Q: What is the target, and where is the site?

A: The target is a phosphatase, possibly just one domain, and the binder is a nanobody. The site spans helices, strands and loops, mixing charged and nonpolar side chains. Structures and outcomes alike are computed, with nothing measured in a lab.

Q: Here are the sequences, numbered sequentially rather than by an antibody scheme.

Target: MTAAPTRDELRDHLLTHRIAGAVATPREDNLRKYAMFAERDPYHLFGLEPERVWTQGDVIKLMADRAGVSADPKFRAGQDHIDVDLTLDGLDRFADRLGVARERRQRVLVATGHPSTLLAVHLAFATGLREAGCEVIEAGAGWSYQASAQVGRKRRSIAYFGGVGVTAEGGSLVHTHSARPIRAALASLAGDGEPLPDLVVADHGWCGGAGQTGIDAIGFADSNDPALFIGEAEGMVQVAVPLDDGIAPRHYTPMSRYVLARAGLSGAL

Starting binder: QVQLQESGGGLVQPGGSLRLSCAASGTIANIELMGWYRQAPGKERELVASISIDDDLYYAESVEGRFTISRDNVKNTLYLQMNSLKPEDTAMYYCRDFDTNSWGQGTQVTVSS

Co-folded model of the target and the binder:
Amino acid sequence: MTAAPTRDELRDHLLTHRIAGAVATPREDNLRKYAMFAERDPYHLFGLEPERVWTQGDVIKLMADRAGVSADPKFRAGQDHIDVDLTLDGLDRFADRLGVARERRQRVLVATGHPSTLLAVHLAFATGLREAGCEVIEAGAGWSYQASAQVGRKRRSIAYFGGVGVTAEGGSLVHTHSARPIRAALASLAGDGEPLPDLVVADHGWCGGAGQTGIDAIGFADSNDPALFIGEAEGMVQVAVPLDDGIAPRHYTPMSRYVLARAGLSGAL
Amino acid sequence: QVQLQESGGGLVQPGGSLRLSCAASGTIANIELMGWYRQAPGKERELVASISIDDDLYYAESVEGRFTISRDNVKNTLYLQMNSLKPEDTAMYYCRDFDTNSWGQGTQVTVSS
């Protein structure tokens, strides 16, 4: 097991693999998604219901402040950016919240809407939390719903892998923005008379849906996904970490080690 | 530029069913989100249902359980299956491509006894 990187080593790694810095998500995609969010399109809200009116211009300003995208409204296409120091500061706050969960042996639900890239990252967190004496919750396992998009009916369900909640369809793990899985998981706990989680560690709709219900929620988000940062600004999300979430999974390993070390967790073996 | 053409509207009795279609043409590469809106006389246009490239579905509370959105990526066609229709569903129904903010001309649905 390689030791956790220093903050400077992690900075260089994040920039080299474009997890931060000159990321693959282009300016025009950011602007398009900010406009869709401003119109309160459900796919981009991640299950949050912002109380303020957010225009596209308001979203641009927020994302410049919280993720480091260009603040210039005249910059309409090309290379946008994620500020690596905002990523590192976010990872520190993310890790510190995990440290609180460790110290208090909290009930934690860990999940991802982007399992192709982020499953291993979240597995490391779930493993570390469980080994530290936290209760890693697998609520709503097996809950399913119809997700018909084309000819034939498809069912999606909640599945857990090593304590990480995902959405499964047939033999595949699917990418999703939907908050339906987290809402079903929380409803399952309530129906069984079980306490809600103290913390949800997730992304996309798993994170946003939890935050909307008043549960502490921390998560990662790409520069084209403003919802968790808006949720952070309104106090519904406790930490939103800006990063490119579409990178090959192995490149997140130094980040996971950094977070675990700072949180006082030993995680991956 | 995306061109959208709705069809399938009509007059139907309460409890009946209709299936709306929206054919997309033109520059249709990478359409990530489409939906159906409706507008009753004197009211604002409201989102009824949407479907993403990831097959994430949204339904307005008033139609959930009765309406089903779907798409056919080979035909580039969006569908809205409307069951158990109520007089309150009477409206002009519009198809929208969110990515280009393109709208169809609409198709009328009238539910009356």
């Amino acid at each position: 097991m390689t030791a956790a990187p220093t903050r400077d080593e992690l900075r260089d790694h994040l920039l080299t693999h474009r997890i931060a810095g000159a990321v693959a998500t282009p300016r025009e995609d950011n602007l398009r998604k900010y406009a869709m969010f401003a119109e309160r399109d459900p796919y981009h809200l991640f299950g949050l219901e912002p109380e303020r009116v957010w225009t596209q211009g308001d979203v641009i300003k927020l994302m410049a402040d919280r993720a480091g995208v260009s603040a210039d409204p005249k910059f309409r296409a090309g290379q946008d950016h994620i500020d690596v120091d905002l990523t590192l500061d976010g990872l520190d706050r993310f890790a510190d919240r995990l440290g609180v969960a460790r110290e208090r042996r909290q009930r934690v639900l860990v999940a991802t809407g982007h399992p192709s890239t982020l499953l291993a990252v979240h597995l490391a967190f779930a493993t570390g939390l469980r080994e530290a004496g936290c209760e890693v919750i697998e609520a709503g396992a097996g809950w399913s719903y119809q997700a018909s998009a084309q000819v034939g009916r498809k069912r999606r369900s909640i599945a857990y892998f090593g304590g990480v909640g995902v959405t499964a369809e047939g033999g595949s793990l699917v990418h999703t923005h939907s908050a339906r899985p987290i809402r079903a998981a929380l409803a399952s706990l309530a129906g069984d008379g079980e306490p809600l989680p103290d913390l949800v560690v997730a992304d996309h709709g798993w994170c946003g849906g939890a935050g909307q219900t008043g549960i502490d929620a921390i998560g990662f988000a790409d520069s084209n996904d403003p919802a968790l940062f808006i949720g952070e600004a309104e106090g519904m999300v406790q930490v939103a970490v800006p990063l490119d979430d579409g990178i090959a999974p192995r490149h997140y390993t130094p980040m996971s080690r950094y977070v675990l070390a700072r949180a006082g967790l030993s995680g991956a073996l | 530029q995306v061109q959208l053409q709705e069809s399938g509207g009509g007059l139907v009795q309460p409890g009946g069913s209709l299936r709306l279609s929206c054919a997309a043409s033109g520059t249709i590469a990478n359409i990530e989100l489409m939906g159906w809106y409706r507008q009753a006389p004197g009211k604002e246009r409201e989102l009824v249902a949407s479907i993403s490239i990831d097959d994430d579905l949204y339904y307005a509370e008033s139609v959930e359980g009765r309406f089903t959105i779907s798409r056919d990526n080979v035909k580039n066609t969006l569908y809205l299956q409307m069951n158990s229709l109520k007089p309150e569903d009477t409206a002009m129904y519009y198809c929208r491509d969110f990515d280009t903010n393109s709208w169809g001309q609409g198709t009328q649905v009238t539910v009356s006894s």

Each round makes replacements in the template, the best binder so far. In the first, does p.Asp99Val strengthen binding?

A: No, predicted binding gets far weaker. The binder's Asp99, in CDR3, rests against target Met36, but with valine no reliable complex emerges. That contact alone doesn't explain the loss, though the position may need a polar side chain.

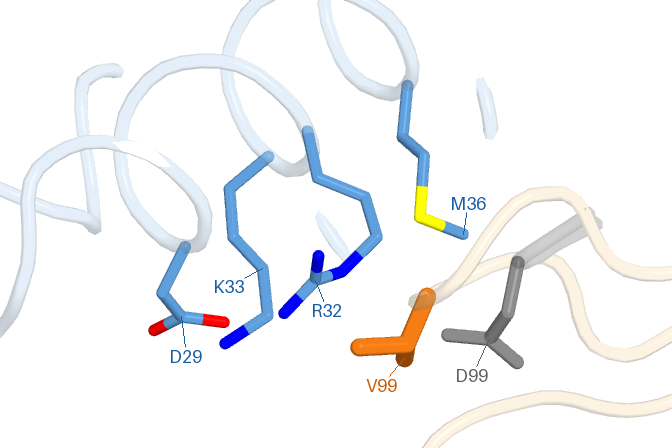
The p.Asp99Val replacement near target Asp29, Arg32, Lys33 and Met36, with the old side chain gray, the new one orange and target residues blue. Dashes in these pictures mark polar contacts in a single prediction; the discussion ignores those that don't recur across predictions.

Q: Should p.Leu57Val be considered a downgrade from the template?

A: No, it is a predicted upgrade, and is kept. In CDR2, leucine only grazes target Ala147 and Ser148, whereas valine nestles against both. The binder's Asp55 also gains a hydrogen bond to target Ser148, plus packing and a salt bridge with Arg153. The shorter side chain may let the loops fit more closely.

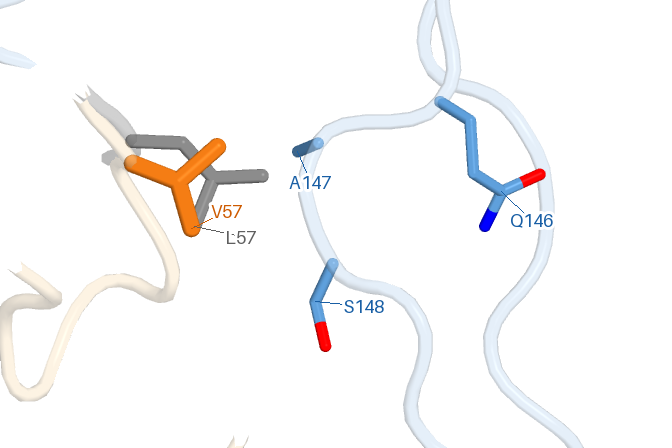
The p.Leu57Val replacement beside target Gln146, Ala147 and Ser148.

Q: Would you expect p.Asp54Ser + p.Asp99Ser to help engagement?

A: No, it should hinder it severely. The binder's Asp54, in CDR2, hydrogen-bonds to target Tyr43 and His175, with a backbone hydrogen bond to Arg156, while Asp99 lies against target Met36. The variant has no dependable pose. Serine lacks aspartate's reach and charge, but neither replacement can be blamed individually.

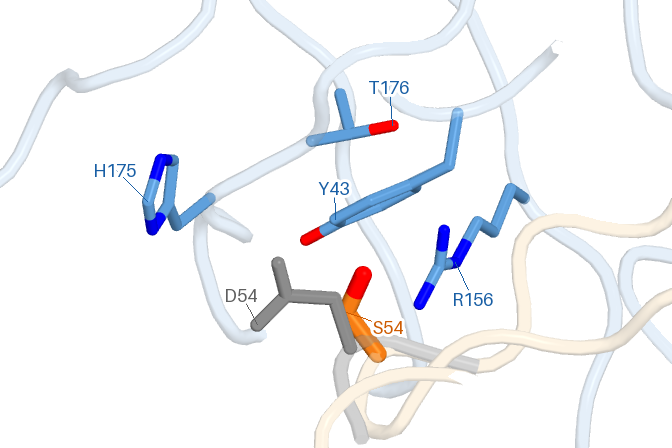
The p.Asp54Ser replacement with target Tyr43, Arg156, His175 and Thr176.

Q: How would p.Asp55Met change engagement?

A: It greatly weakens predicted engagement. Methionine in this CDR2 position cannot reproduce aspartate's salt bridge to target Arg153 and is a poor hydrogen-bond partner for Ser148. Losing that polar pairing may be why no convincing complex forms.

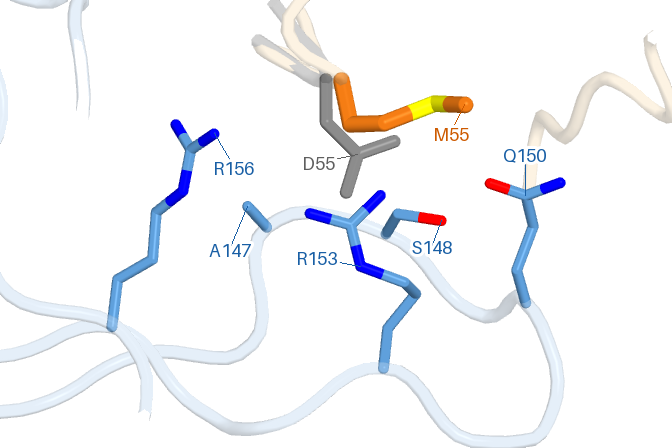
The p.Asp55Met variant laid onto the template's pose, near target Ser148, Arg153 and Arg156.

Q: Does p.Asp55Leu lose or gain affinity?

A: It loses a great deal of predicted affinity, and its placement is again uncertain. Leucine roughly resembles aspartate in shape but offers target Ser148 and Arg153 no polar group, suggesting that filling the space is not enough.

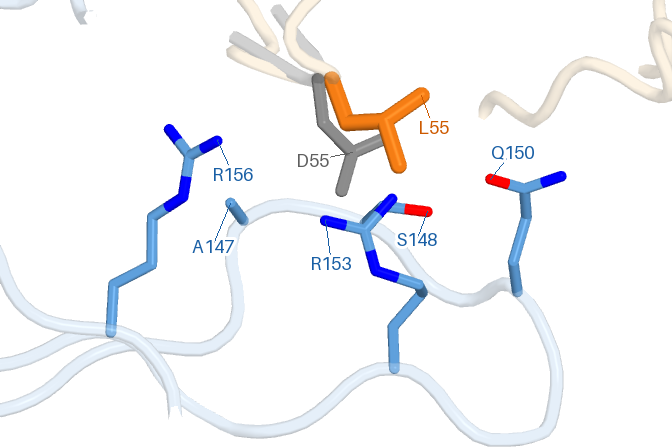
The p.Asp55Leu variant laid onto the template's pose, near target Ser148, Arg153 and Arg156.

Q: Does p.Asp55Ile + p.Tyr58Met strengthen binding?

A: No, modelled binding is far weaker, with no trustworthy pose. Isoleucine removes the polar group facing target Ser148 and Arg153, while methionine replaces the CDR2 ring resting on target Pro42. The earlier rounds suggest that losing Asp55 could suffice, so the cost of losing Tyr58 is unknown.

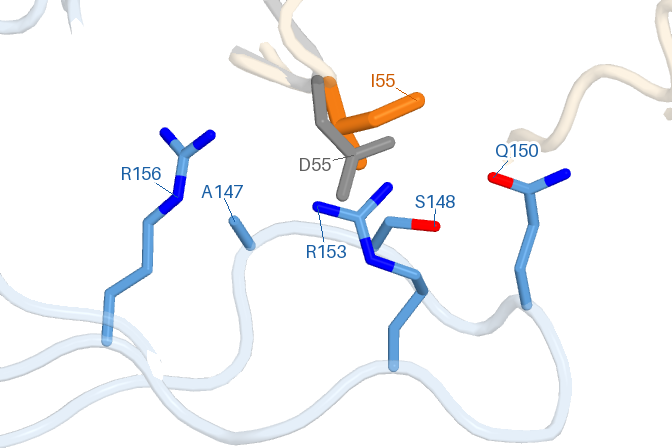
The p.Asp55Ile replacement, with the variant laid onto the template's pose, near target Ser148 and Arg153.

Q: Is p.Val57Trp a downgrade?

A: Yes, a predicted downgrade. Valine contacts target Ala147 and Ser148. Tryptophan spreads across Tyr145, Gln146, Ala147 and Arg180, hydrogen-bonding to the backbone of Gln146 and Ala147, and the binder's Glu64 gains a salt bridge with target Arg180.

However, the binder's Asp54 loses its hydrogen bond to target Tyr43, and Asp55 loses its bond to Ser148 and its packing against Arg153. The bulky ring probably wins its contacts at its neighbours' expense.

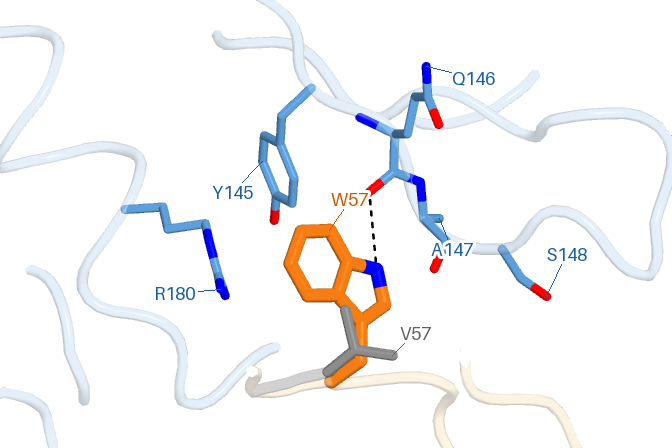
The p.Val57Trp replacement among target Tyr145, Gln146, Ala147, Ser148 and Arg180.

Q: Should p.Asn30Asp + p.Phe98Asn help engagement?

A: Yes, it should help greatly, and both replacements enter the template. Binder position 30, in CDR1, makes no lasting contact before or after. In CDR3, Phe98 lies against target Asp41, whereas Asn98 lies against Met36. The binder's Glu32 also gains a hydrogen bond to target Tyr43. Moving a hydrophobic ring away from a carboxylate may help, but the two effects cannot be separated.

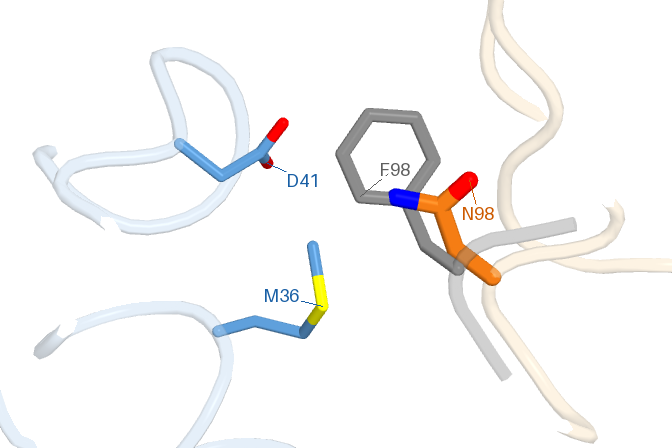
The p.Phe98Asn replacement with target Met36 and Asp41.

Q: How would p.Asp54Leu + p.Asp56Gly change engagement?

A: It sharply weakens modelled engagement, leaving no reliable pose. The binder's Asp56, in CDR2, forms a salt bridge with target Arg156 and hydrogen-bonds to Thr176 and the backbone of His177. Glycine has no side chain to do this, and leucine cannot supply Asp54's bonds to target Tyr43 and His175. Either loss, or both, could be responsible.

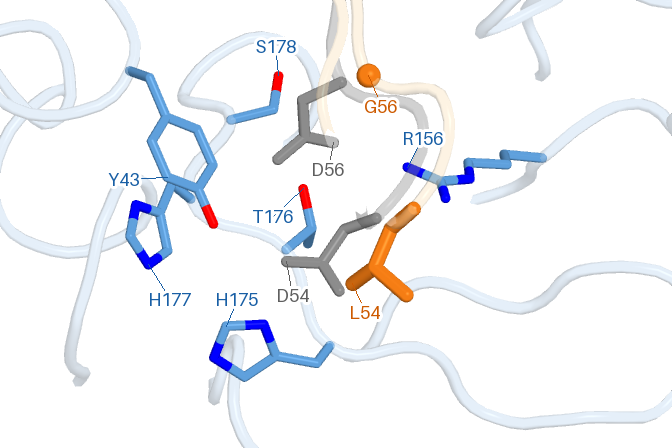
The p.Asp54Leu + p.Asp56Gly variant laid onto the template's pose, near target Tyr43, Arg156, His175, Thr176 and His177.

Q: Does p.Asp54Leu + p.Asp55Arg lose or gain affinity?

A: Predicted affinity falls steeply, and no credible complex emerges. Leucine again removes the hydrogen-bonding group facing target Tyr43 and His175. Arginine puts a positive charge where Asp55 pairs with target Arg153, so repulsion is plausible, though its share is unclear.

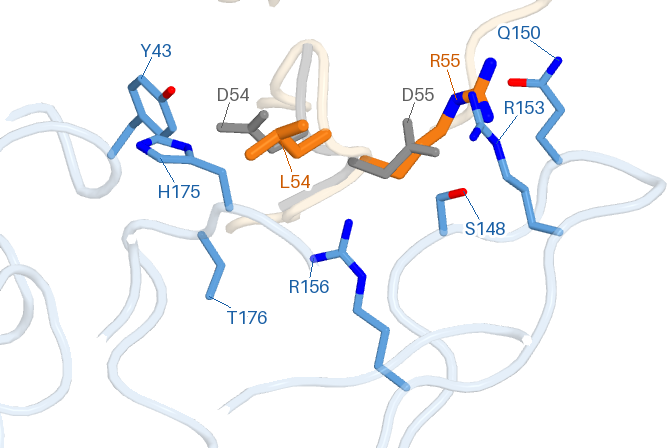
The p.Asp54Leu + p.Asp55Arg variant laid onto the template's pose, near target Tyr43, Ser148, Arg153 and His175.

Q: Does p.Ser52Gly strengthen binding?

A: No, computed binding gets much weaker. The binder's Ser52, in CDR2, sits against target Tyr43, which glycine hardly reaches. The binder's Asp54 picks up contacts with target Tyr43 and Thr176, but its Glu32 loses both a salt bridge to Lys33 and the hydrogen bond to Tyr43. Serine may steady the arrangement around that ring, which flexible glycine lets shift.

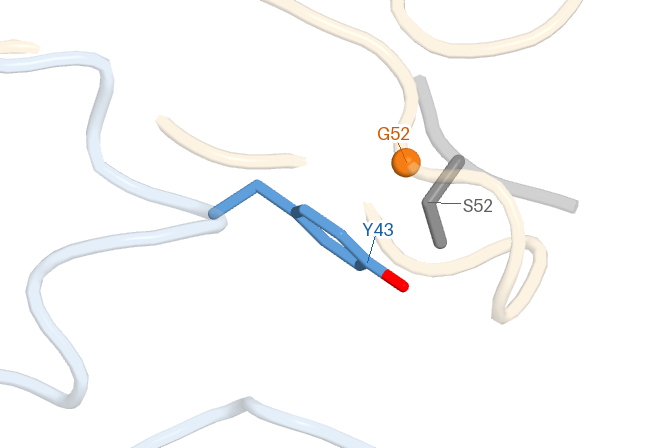
The p.Ser52Gly replacement beside target Tyr43.

Q: Should p.Ile53Arg count as a downgrade?

A: No, it is a predicted upgrade and becomes the template. Neither side chain at this CDR2 position touches the target consistently, so the contacts don't explain the gain.

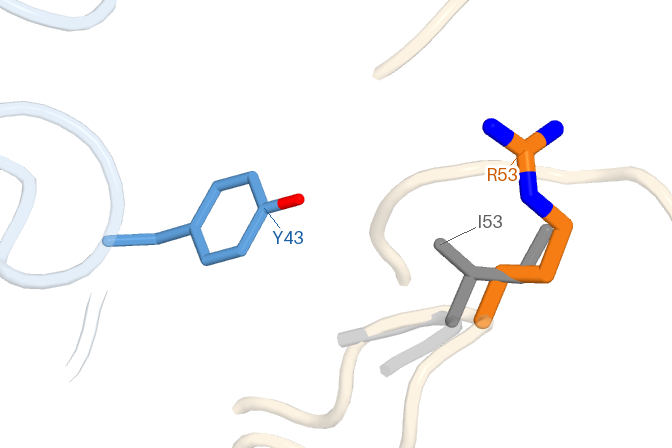
The p.Ile53Arg replacement, shown with target Tyr43.

Q: Would you expect p.Asp99Gln to help?

A: No, predicted engagement seems unaffected, and the template stands. Both side chains merely brush target Arg32, and the binder's Asp55 loses its hydrogen bond to target Ser148 without evident cost. Alongside the valine result on an earlier template, this suggests that polarity matters more than charge at position 99.

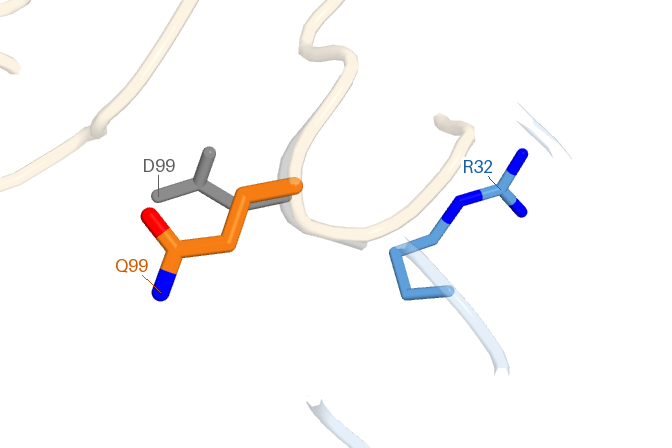
The p.Asp99Gln replacement near target Arg32.

Q: How would p.Arg96Lys change engagement?

A: It weakens predicted engagement. The binder's Arg96, in CDR3, forms a salt bridge with target Glu39, despite the like charge of target Arg32 nearby. Lysine holds no stable contact, although the binder's Leu33 now meets target Met36. Arginine's reach and broad charged tip probably matter, since the charge itself is preserved.

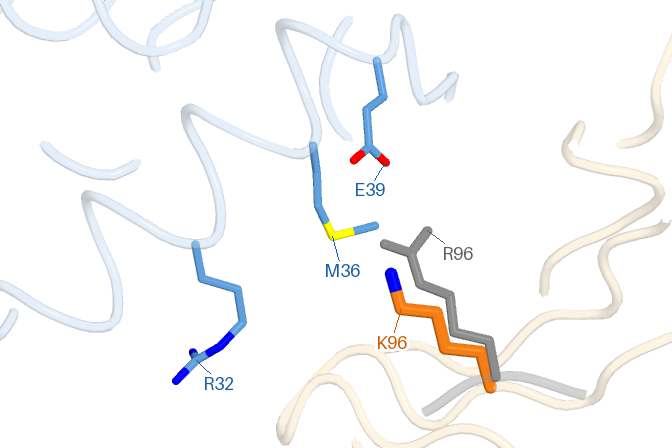
The p.Arg96Lys replacement with target Arg32, Met36 and Glu39.

Q: Does p.Glu32Thr lose or gain affinity?

A: It loses predicted affinity. The binder's Glu32, in CDR1, forms a salt bridge with target Lys33 and both touches and hydrogen-bonds to Tyr43. Short, neutral threonine keeps none of this. Those links apparently outweigh any repulsion between glutamate and target Asp29.

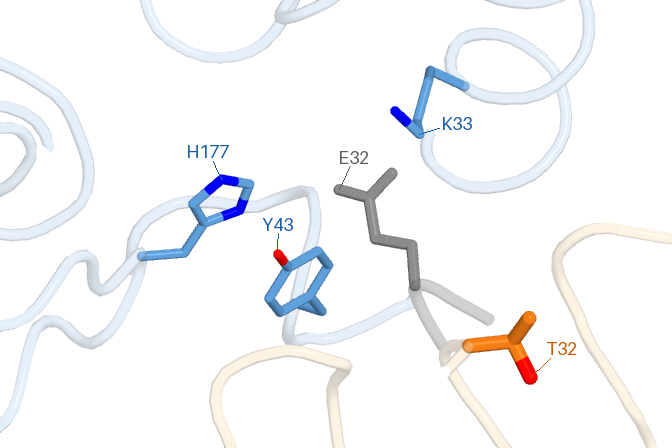
The p.Glu32Thr replacement with target Lys33, Tyr43 and His177.

Q: Does p.Leu33Ile + p.Asp55His strengthen binding?

A: No, predicted binding gets weaker. In CDR1, isoleucine rests on target Tyr43 as leucine does. Histidine keeps the hydrogen bond to target Ser148 and the packing against Arg153, and avoids Asp55's like-charge approach to Glu169, but loses the salt bridge to Arg153.

The binder also gains a salt bridge from its Glu32 to target Arg32, and a contact from its Thr68 to target Ala149. Histidine's polarity may preserve a pose that the nonpolar replacements could not. The missing charge is a likely cost, though isoleucine may contribute.

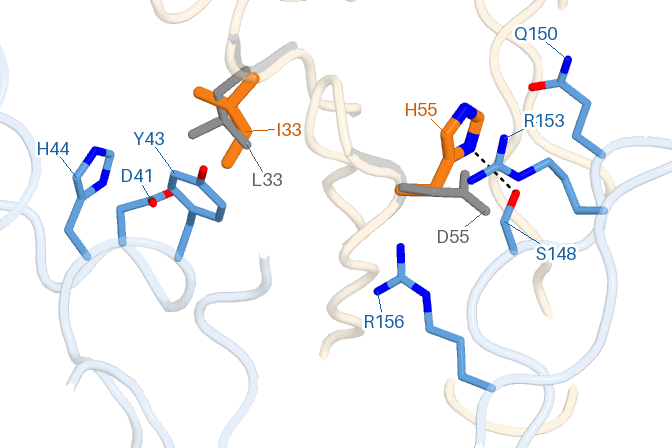
The p.Leu33Ile + p.Asp55His replacements with target Tyr43, Ser148 and Arg153.

Q: Which design is best overall?

A: It carries p.Asn30Asp + p.Ile53Arg + p.Leu57Val + p.Phe98Asn. Its interface is confidently modelled, and it is predicted to bind far better than the start.

Final binder: QVQLQESGGGLVQPGGSLRLSCAASGTIADIELMGWYRQAPGKERELVASISRDDDVYYAESVEGRFTISRDNVKNTLYLQMNSLKPEDTAMYYCRDNDTNSWGQGTQVTVSS

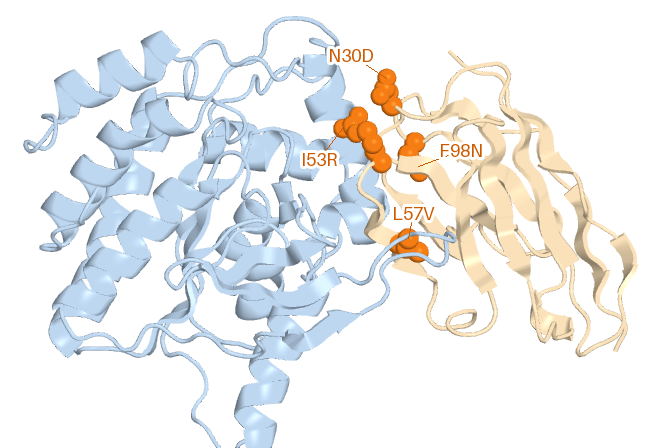
The whole final complex, with the target pale blue, the binder pale orange and side chains that differ from the start as orange spheres.

Q: What does this target want from a binder?

A: The predictions favor an acidic CDR2. The binder's Asp54 meets target His175, Asp55 pairs with Arg153, and Asp56 pairs with Arg156 while bonding to Thr176. The evidence is clearest for Asp55, since the other two change only in combinations.

They also favor compact valine at binder position 57 against target Ala147 and Ser148, serine at 52 against Tyr43, glutamate at 32 for Lys33 and Tyr43, and arginine at 96 for Glu39. The binder's Leu33 and Tyr58 pack around target Tyr43, with Tyr58 and framework Leu47 covering Pro42. Asp30 and Asn98 are favored as a pair, and Arg53 for reasons that remain unclear.

They disfavor nonpolar side chains at binder position 55, tryptophan at 57, glycine at 52, valine at 99, and shorter substitutes for Glu32 or Arg96. Extra contacts seem to be a poor trade when they disturb the existing polar network.